Shaping a two-helix minibinder against a streptococcal FCD domain

A phenylalanine, contacted by both helices of the starting minibinder, marks this largely helical site on an FCD domain-containing protein from Streptococcus. Every structure and binding outcome here is computed, not measured.

Target sequence: MIHVVPQSGTYISKISIKQIEEARFVRETLEKEVFVATCQAVTEEQLKELEKLVILQRTYAQLKDEIEFFQLDEALHQLIYKIADKENVWNWLQTINLPLNRFRFLRLEV

Starting binder: QLSRIEELALSNPSFVEKAKEIRKVRKEGSDPEEVKKIEEEVREIARLKVEYREERIREALEQ

Predicted starting complex, target first:
């Protein structure tokens, strides 16, 4: 079966506020429960790993290195999902959000 | 903006602190009401992180 074939980039560039809000609703609902599950499951060693990422991320915020800051934020999220045993959910969200993520990176770099 | 990055940066240590609080309460006998309260604070941190991350996209689309 086919997917909807977007007309020449217009589909990609016409990301609506409604689509952003619906994606936020999905992500917010999932992350609330993932974060709680992580707190329930985290080991002392995993807490130390999270702390290392937090410290490094703060350093890049102070250096105003936005690229490294956001890369570390993504790594921290991935680890949170992994601790909750939901890494496949994380991967699924990254795949489904690919058009929005590409648009985000283009705006940040320009 | 820088304030947006700083707000996001603050949410991550807040999450780690809540994870430590839950581990401490579990060691001390797991008061279910205290755990539930901390878990609600964790849900609020998650909500705020999603809000901060997505606001950059909304601002980019509107600017």
């Amino acid at each position: 079966m086919i997917h909807v074939v977007p007309q020449s980039g217009t589909y990609i560039s016409k990301i609506s506020i409604k689509q952003i809000e619906e994606a936020r609703f999905v992500r917010e609902t999932l992350e609330k429960e993932v974060f709680v599950a992580t707190c329930q499951a985290v080991t002392e060693e995993q807490l130390k790993e999270l702390e290392k990422l937090v410290i490094l991320q703060r350093t890049y915020a102070q250096l105003k290195d936005e690229i490294e800051f956001f890369q570390l934020d993504e790594a921290l999220h991935q680890l949170i999902y992994k601790i909750a045993d939901k890494e496949n959910v994380w991967n699924w969200l990254q795949t489904i959000n690919l058009p929005l993520n590409r648009f985000r990176f283009l705006r940040l770099e320009v | 903006q820088l304030s947006r990055i700083e707000e996001l940066a603050l949410s991550n240590p807040s999450f780690v602190e809540k994870a430590k609080e839950i581990r401490k309460v579990r060691k001390e006998g797991s008061d279910p009401e205290e755990v539930k309260k901390i878990e609600e604070e964790v849900r609020e941190i998650a909500r705020l992180k999603v809000e901060y991350r997505e606001e950059r996209i909304r601002e980019a689309l509107e600017q």

That phenylalanine is target Phe35. Residues belong to the binder unless introduced as the target's. Each candidate is compared with the parent sequence, the best design so far, which is kept unless stated otherwise. When replacements are made together, their separate effects can only be inferred.

Candidate 1. The predicted binding outlook for N12S/R23A/V42A is negative. On the first helix, Ser12 keeps a hydrogen bond to target Gln57 but loses the one to target Asp73, and Ala23 gives up a salt bridge to target Glu44. On the second, Ala42 withdraws from target Phe35, Val36 and Cys39. Together, the shorter side chains probably leave the interface underfilled.

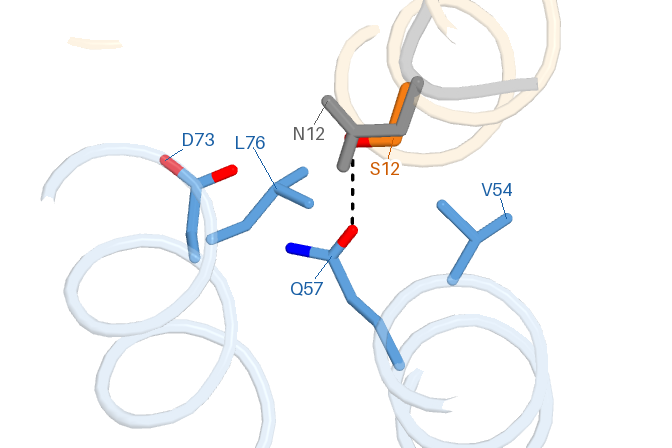
N12S near target Gln57 and Asp73, with the old side chain gray, the new one orange and target residues blue. In every panel, a dashed line is a polar contact in that particular model; the text counts only contacts that most of the models share.

Candidate 2. As a variant of the parent sequence, R26Q/R43W is predicted to bind more weakly. Gln26 lacks arginine's hydrogen bond to the backbone of target Gln40. Trp43 still lies against target Lys32 but, being uncharged, cannot keep the salt bridge to target Glu33, and it also leaves target Val36.

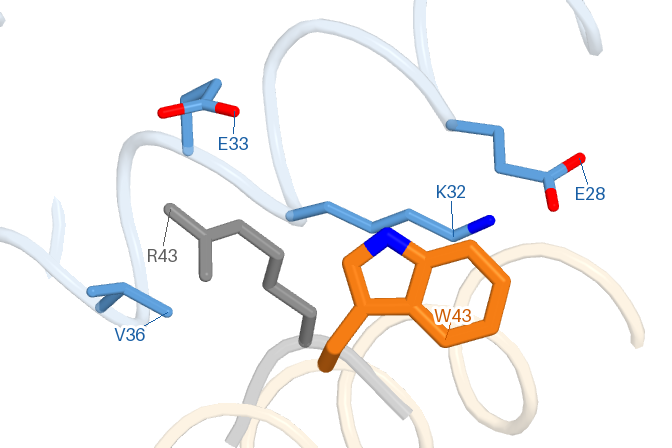
R43W beside target Lys32, Glu33 and Val36.

Candidate 3. With A46M/K49H/A60T installed, the binder is expected to be inferior. Met46 puts a long side chain against target Lys32 and Phe35, where alanine may already fill the space. His49 trades a salt bridge with target Asp73 for hydrogen bonds and leaves target Phe35. Thr60, like alanine, touches target Arg107.

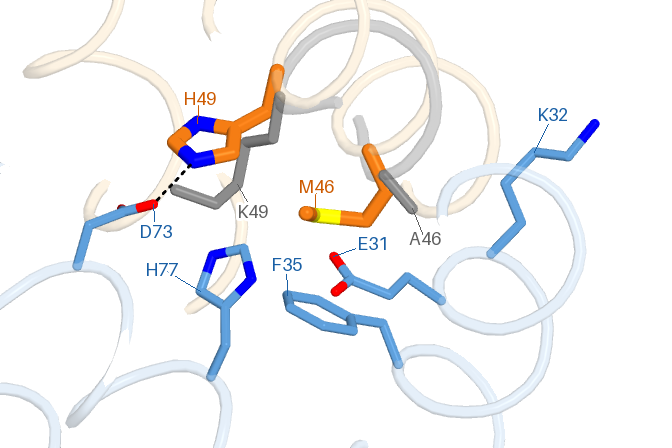
A46M/K49H among target Lys32, Phe35, Asp73 and His77.

Candidate 4. With R56Y/A60K, the modelled binder holds the target more firmly. Near the end of the second helix, Tyr56 packs against target Phe70 and Phe103 and hydrogen-bonds to target Glu66. Lys60 takes over the salt bridge that Arg56 made to that glutamate. The pair plausibly adds aromatic packing without sacrificing charge pairing, and this becomes the parent sequence.

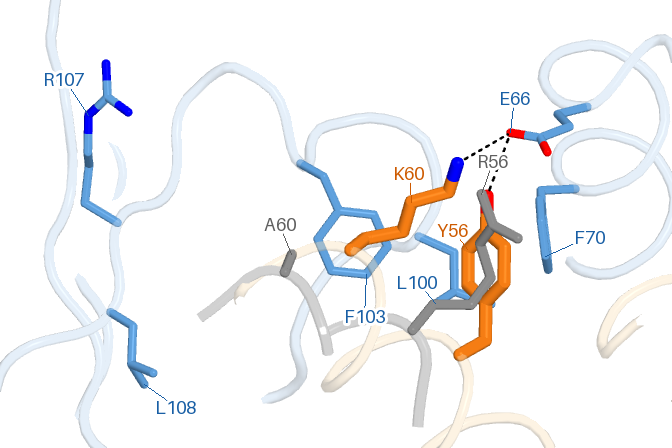
R56Y/A60K with target Glu66, Phe70 and Phe103.

Candidate 5. Following R23H/E39D/E54L, the complex is predicted to be about equally stable. His23 hydrogen-bonds to target Glu44, and Asp39 preserves the hydrogen bond to target Gln40. Leu54 exchanges a salt bridge with target Arg24 for nonpolar contact with target Leu100, so gains and losses may cancel.

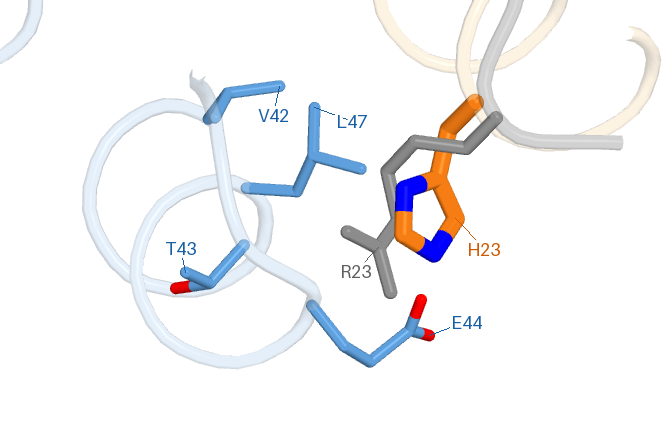
R23H near target Glu44 and Leu47.

Candidate 6. For V42A/R53S/E54Y, the computed outlook is unfavorable. Tyr54 spreads across target Ile20, Ala23, Arg24 and Leu100. However, Ala42 only grazes target Phe35 and Cys39, and Ser53 loses arginine's contacts with target Arg27 and Leu100. The lost packing may outweigh whatever the ring adds.

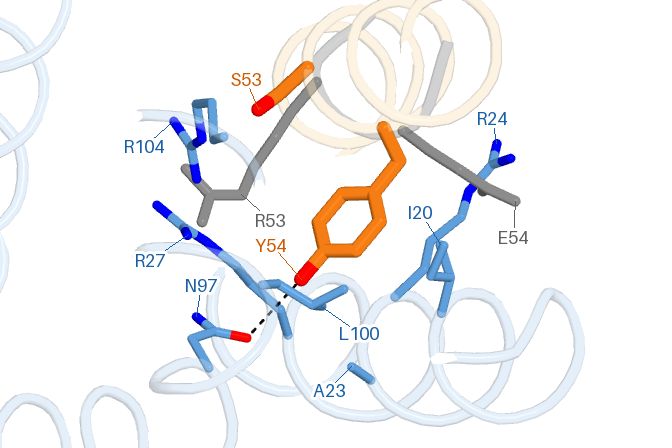
E54Y/R53S near target Ile20, Arg24, Arg27 and Leu100.

Candidate 7. The K20E/K49W variant is a weaker binder in the prediction. Glu20 turns a salt bridge with target Glu51 into a meeting of like charges. Trp49 reaches target Leu76 and Ile80 but forfeits the salt bridge to target Asp73. Both replacements remove a positive charge facing an acid, a plausible cost.

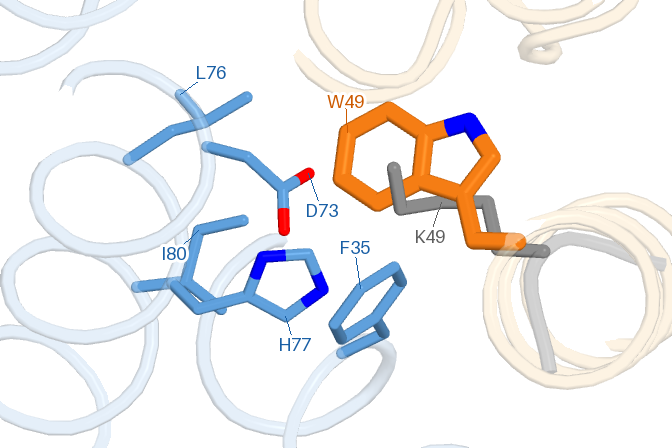
K49W among target Phe35, Asp73, Leu76 and Ile80.

Candidate 8. With N12S/K49I/Y56W in place, the binder is expected to be roughly equivalent. Ser12 and Ile49 both lose their polar links to target Asp73, although isoleucine stays against target Phe35. Trp56 retains tyrosine's contacts with target Glu66 and Phe70. The links to the aspartate thus appear dispensable in this combination.

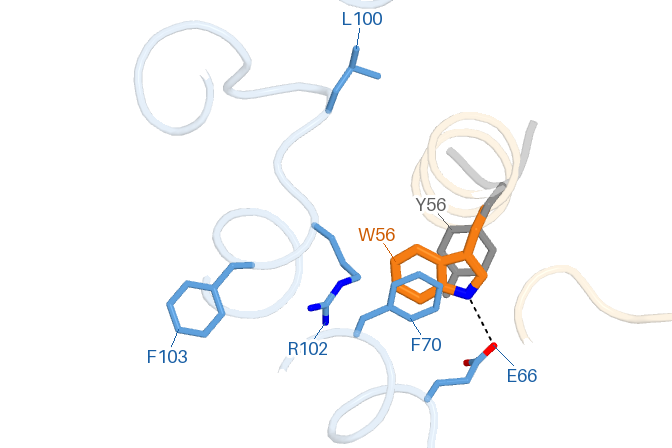
Y56W beside target Glu66 and Phe70.

Candidate 9. With L8V/V42S/A46M, the modelled binder holds the target far less firmly. Val8 falls short of target Phe69 and Phe70, and polar Ser42 loses target Val36 and Cys39. Met46 extends to target His77 and Ile80, while Phe15 loses target Thr38 and Cys39. The methionine may be crowding a center already deprived of nonpolar packing.

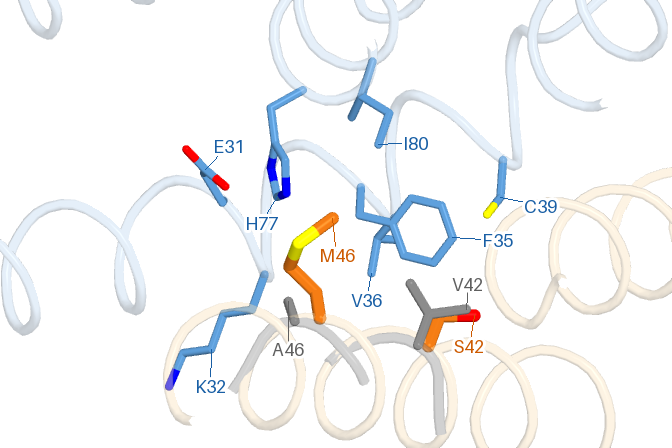
A46M/V42S around target Phe35, Val36, Cys39 and Ile80.

Candidate 10. Following R26S/V50E/L61W, predicted stability is essentially unchanged. Ser26 loses contact with target Gln40. Glu50 forms a salt bridge with target Arg27 but approaches target Glu31, perhaps offsetting the attraction. Near the C-terminus, Trp61 leaves leucine's partners, target Ile20, Phe103 and Leu106, for target Ile15.

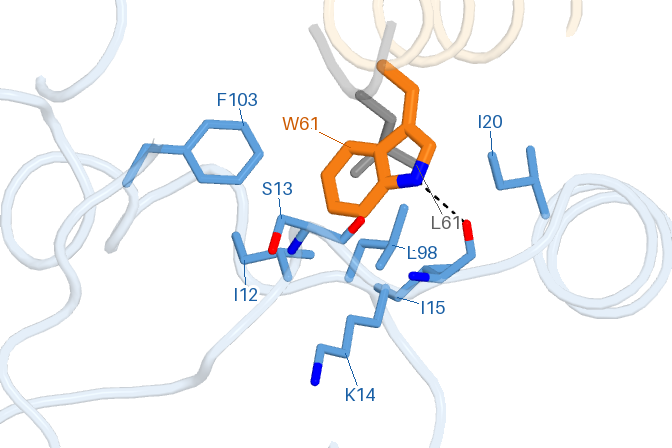
L61W near target Ile15, Ile20 and Phe103.

Candidate 11. The predicted outlook for I5Y/A9L/V16R is negative. These larger first-helix residues make new contacts: Tyr5 hydrogen-bonds to target Asp73, Leu9 reaches target Gln57, and Arg16 meets target Leu47. Yet the binder shifts, pulling Leu8 off target Phe69 and Phe70. The added bulk probably disturbs the seating of the helix.

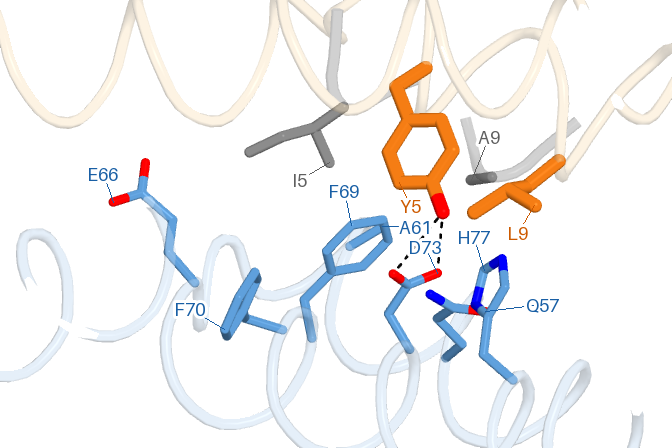
I5Y/A9L near target Gln57, Phe69 and Asp73.

Candidate 12. Relative to the parent sequence, A9V/R47L is predicted to bind about equally well. Val9 preserves alanine's contact with target Phe69. Leu47 stays against target Glu28 but loses target Lys32. The arginine made no salt bridge here, which may explain why its charge can be spared.

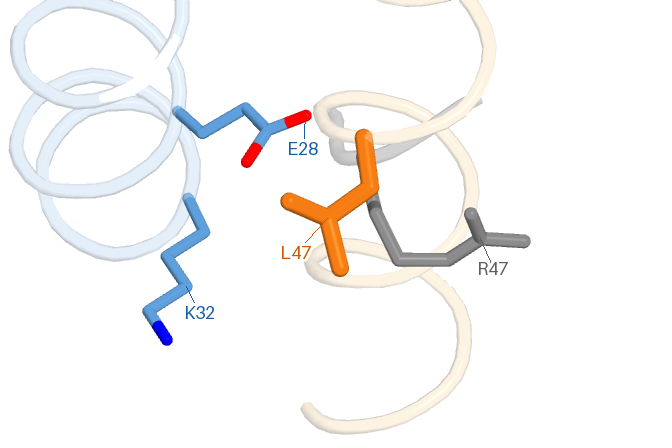
R47L beside target Glu28 and Lys32.

Candidate 13. With R23F/R43Y installed, the binder is expected to be poorer. Phe23 still touches target Thr43, Glu44 and Leu47 but cannot hydrogen-bond to the backbone of target Val42. Tyr43 reduces the salt bridge with target Glu33 to a hydrogen bond. These rings may suit their acidic surroundings less well than flexible arginines.

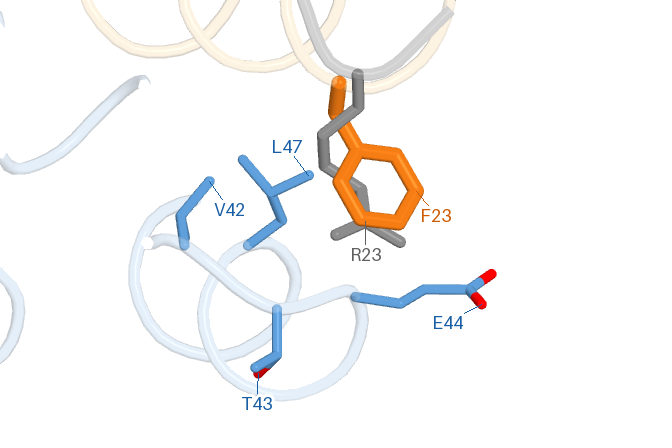
R23F near target Val42, Thr43, Glu44 and Leu47.

Candidate 14. With N12V/R23V/R53W, the modelled binder holds on about as firmly. Val12 exchanges hydrogen bonds for nonpolar packing against target Val54 and Leu76, while Val23 keeps only target Leu47. Trp53 still contacts target Arg27 and Leu100 without bringing a positive charge to that arginine, possibly compensating for the lost bonds.

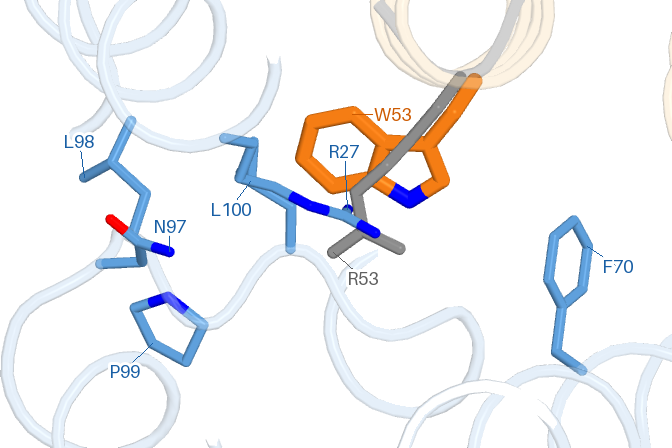
R53W beside target Arg27 and Leu100.

Candidate 15. Following L8I/E54Y/E62A, the complex is predicted to be more stable. Ile8 maintains contact with target Phe69 and Phe70, and position 62 has no lasting contact before or after. Tyr54 gives up the salt bridge to target Arg24 but covers target Ile20, Ala23, Arg24 and Leu98 and hydrogen-bonds to target Asn97. The ring is the likeliest contributor, now with Val42 and Arg53 intact, unlike in candidate 6. This becomes the parent sequence.

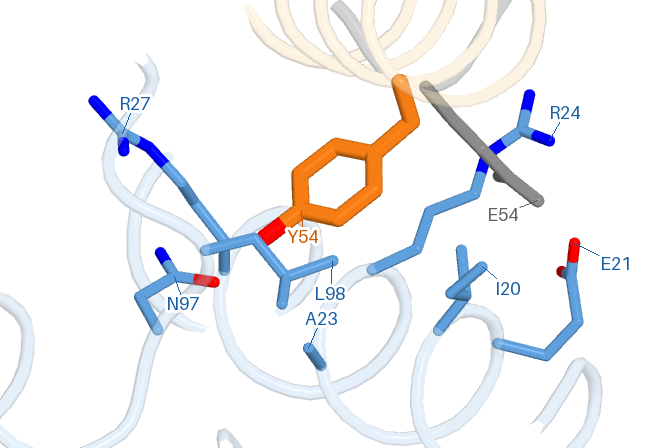
E54Y among target Ile20, Ala23, Arg24, Asn97 and Leu98.

Candidate 16. For R43V/K49N, the computed outlook is neutral. Val43 retains only target Lys32, while Asn49 touches target Phe35 and hydrogen-bonds to target His77. The salt bridges to target Glu33 and Asp73 disappear, suggesting that ring shape, rather than lost charge alone, may have counted against earlier replacements at these positions.

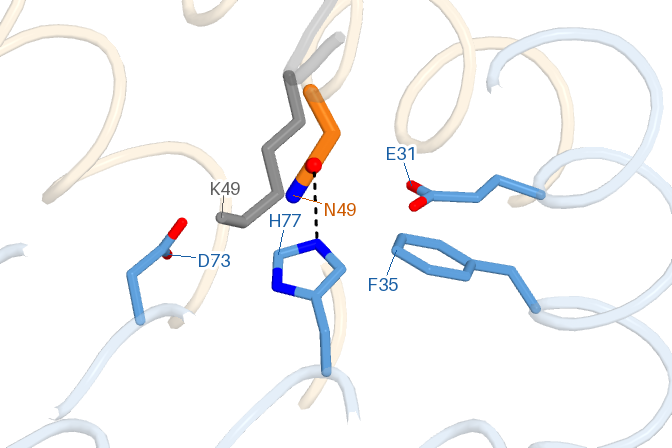
K49N near target Phe35, Asp73 and His77.

Candidate 17. The A9V/P13L variant is a stronger binder in the prediction. Val9 adds target Arg58 to its contact with target Phe69, and Leu13 packs against target Val54 as proline did. These small contact changes hardly explain the gain. Since A9V also appeared in neutral candidate 12, removing proline, which lacks a backbone amide hydrogen, may help by steadying the first helix. This becomes the parent sequence.

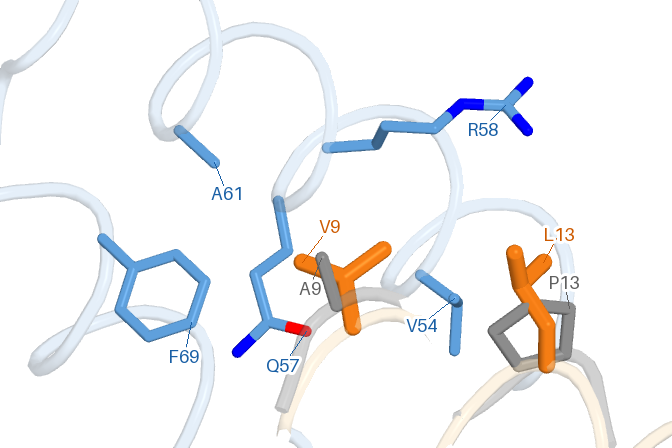
A9V/P13L near target Val54, Arg58 and Phe69.

Candidate 18. With E51Y/R53L installed, the binder is expected to be comparable. Position 51 only brushes target Arg24 with either side chain. Leu53 keeps contact with target Phe70 while shedding both a salt bridge to target Glu74 and a like-charge approach to target Arg27, which may balance.

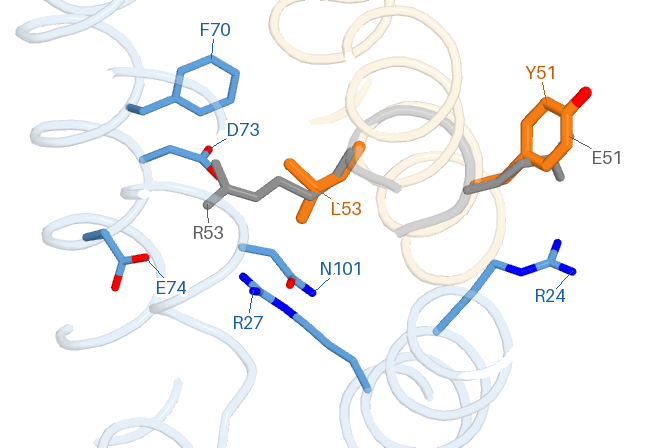
R53L/E51Y near target Arg24, Arg27, Phe70 and Glu74.

Candidate 19. With V42A/R53S/Y54F, the modelled binder holds the target about as firmly. Phe54 keeps tyrosine's packing and adds target Ile20, suggesting that the hydroxyl is unnecessary. Ala42 again retreats from target Phe35 and Cys39, and Ser53 makes no lasting contact. The contacts do not clearly explain why these truncations are tolerated here but accompanied a loss in candidate 6.

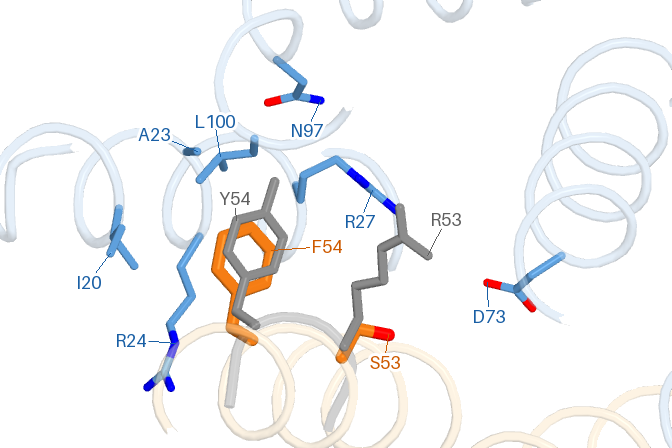
Y54F/R53S near target Ile20, Arg24, Arg27 and Leu100.

The best design is candidate 17, which carries L8I/A9V/P13L/E54Y/R56Y/A60K/E62A and is predicted to bind far better than the starting binder.

Final sequence: QLSRIEEIVLSNLSFVEKAKEIRKVRKEGSDPEEVKKIEEEVREIARLKVEYRYEYIREKLAQ

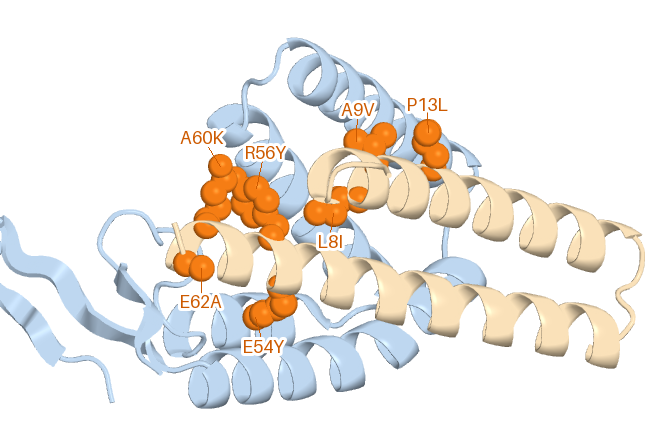
The final complex, with the target pale blue, the binder pale orange and side chains that differ from the start as orange spheres.

The predictions favor a nonpolar center around target Phe35 and Cys39, supplied by Phe15, Val42 and a small Ala46. Along the first helix, they favor aliphatic residues at 5, 8 and 9 against target Phe69, leucine over proline at 13, and Lys20 opposite target Glu51. Along the second, they favor aromatic rings at 54, over target Ala23 and Arg24, and at 56, against target Phe70, with Lys60 pairing with target Glu66. Positions 12, 47 and 53 appear more permissive.

The replacements to avoid, all judged in combinations, are methionine at 46, serine at 42, valine at 8, an acid at 20, aromatic rings at 43 or 49, phenylalanine at 23, and simultaneous enlargement of 5, 9 and 16. Overall, the predictions favor added packing toward the end of the second helix while the close fit at the center is preserved.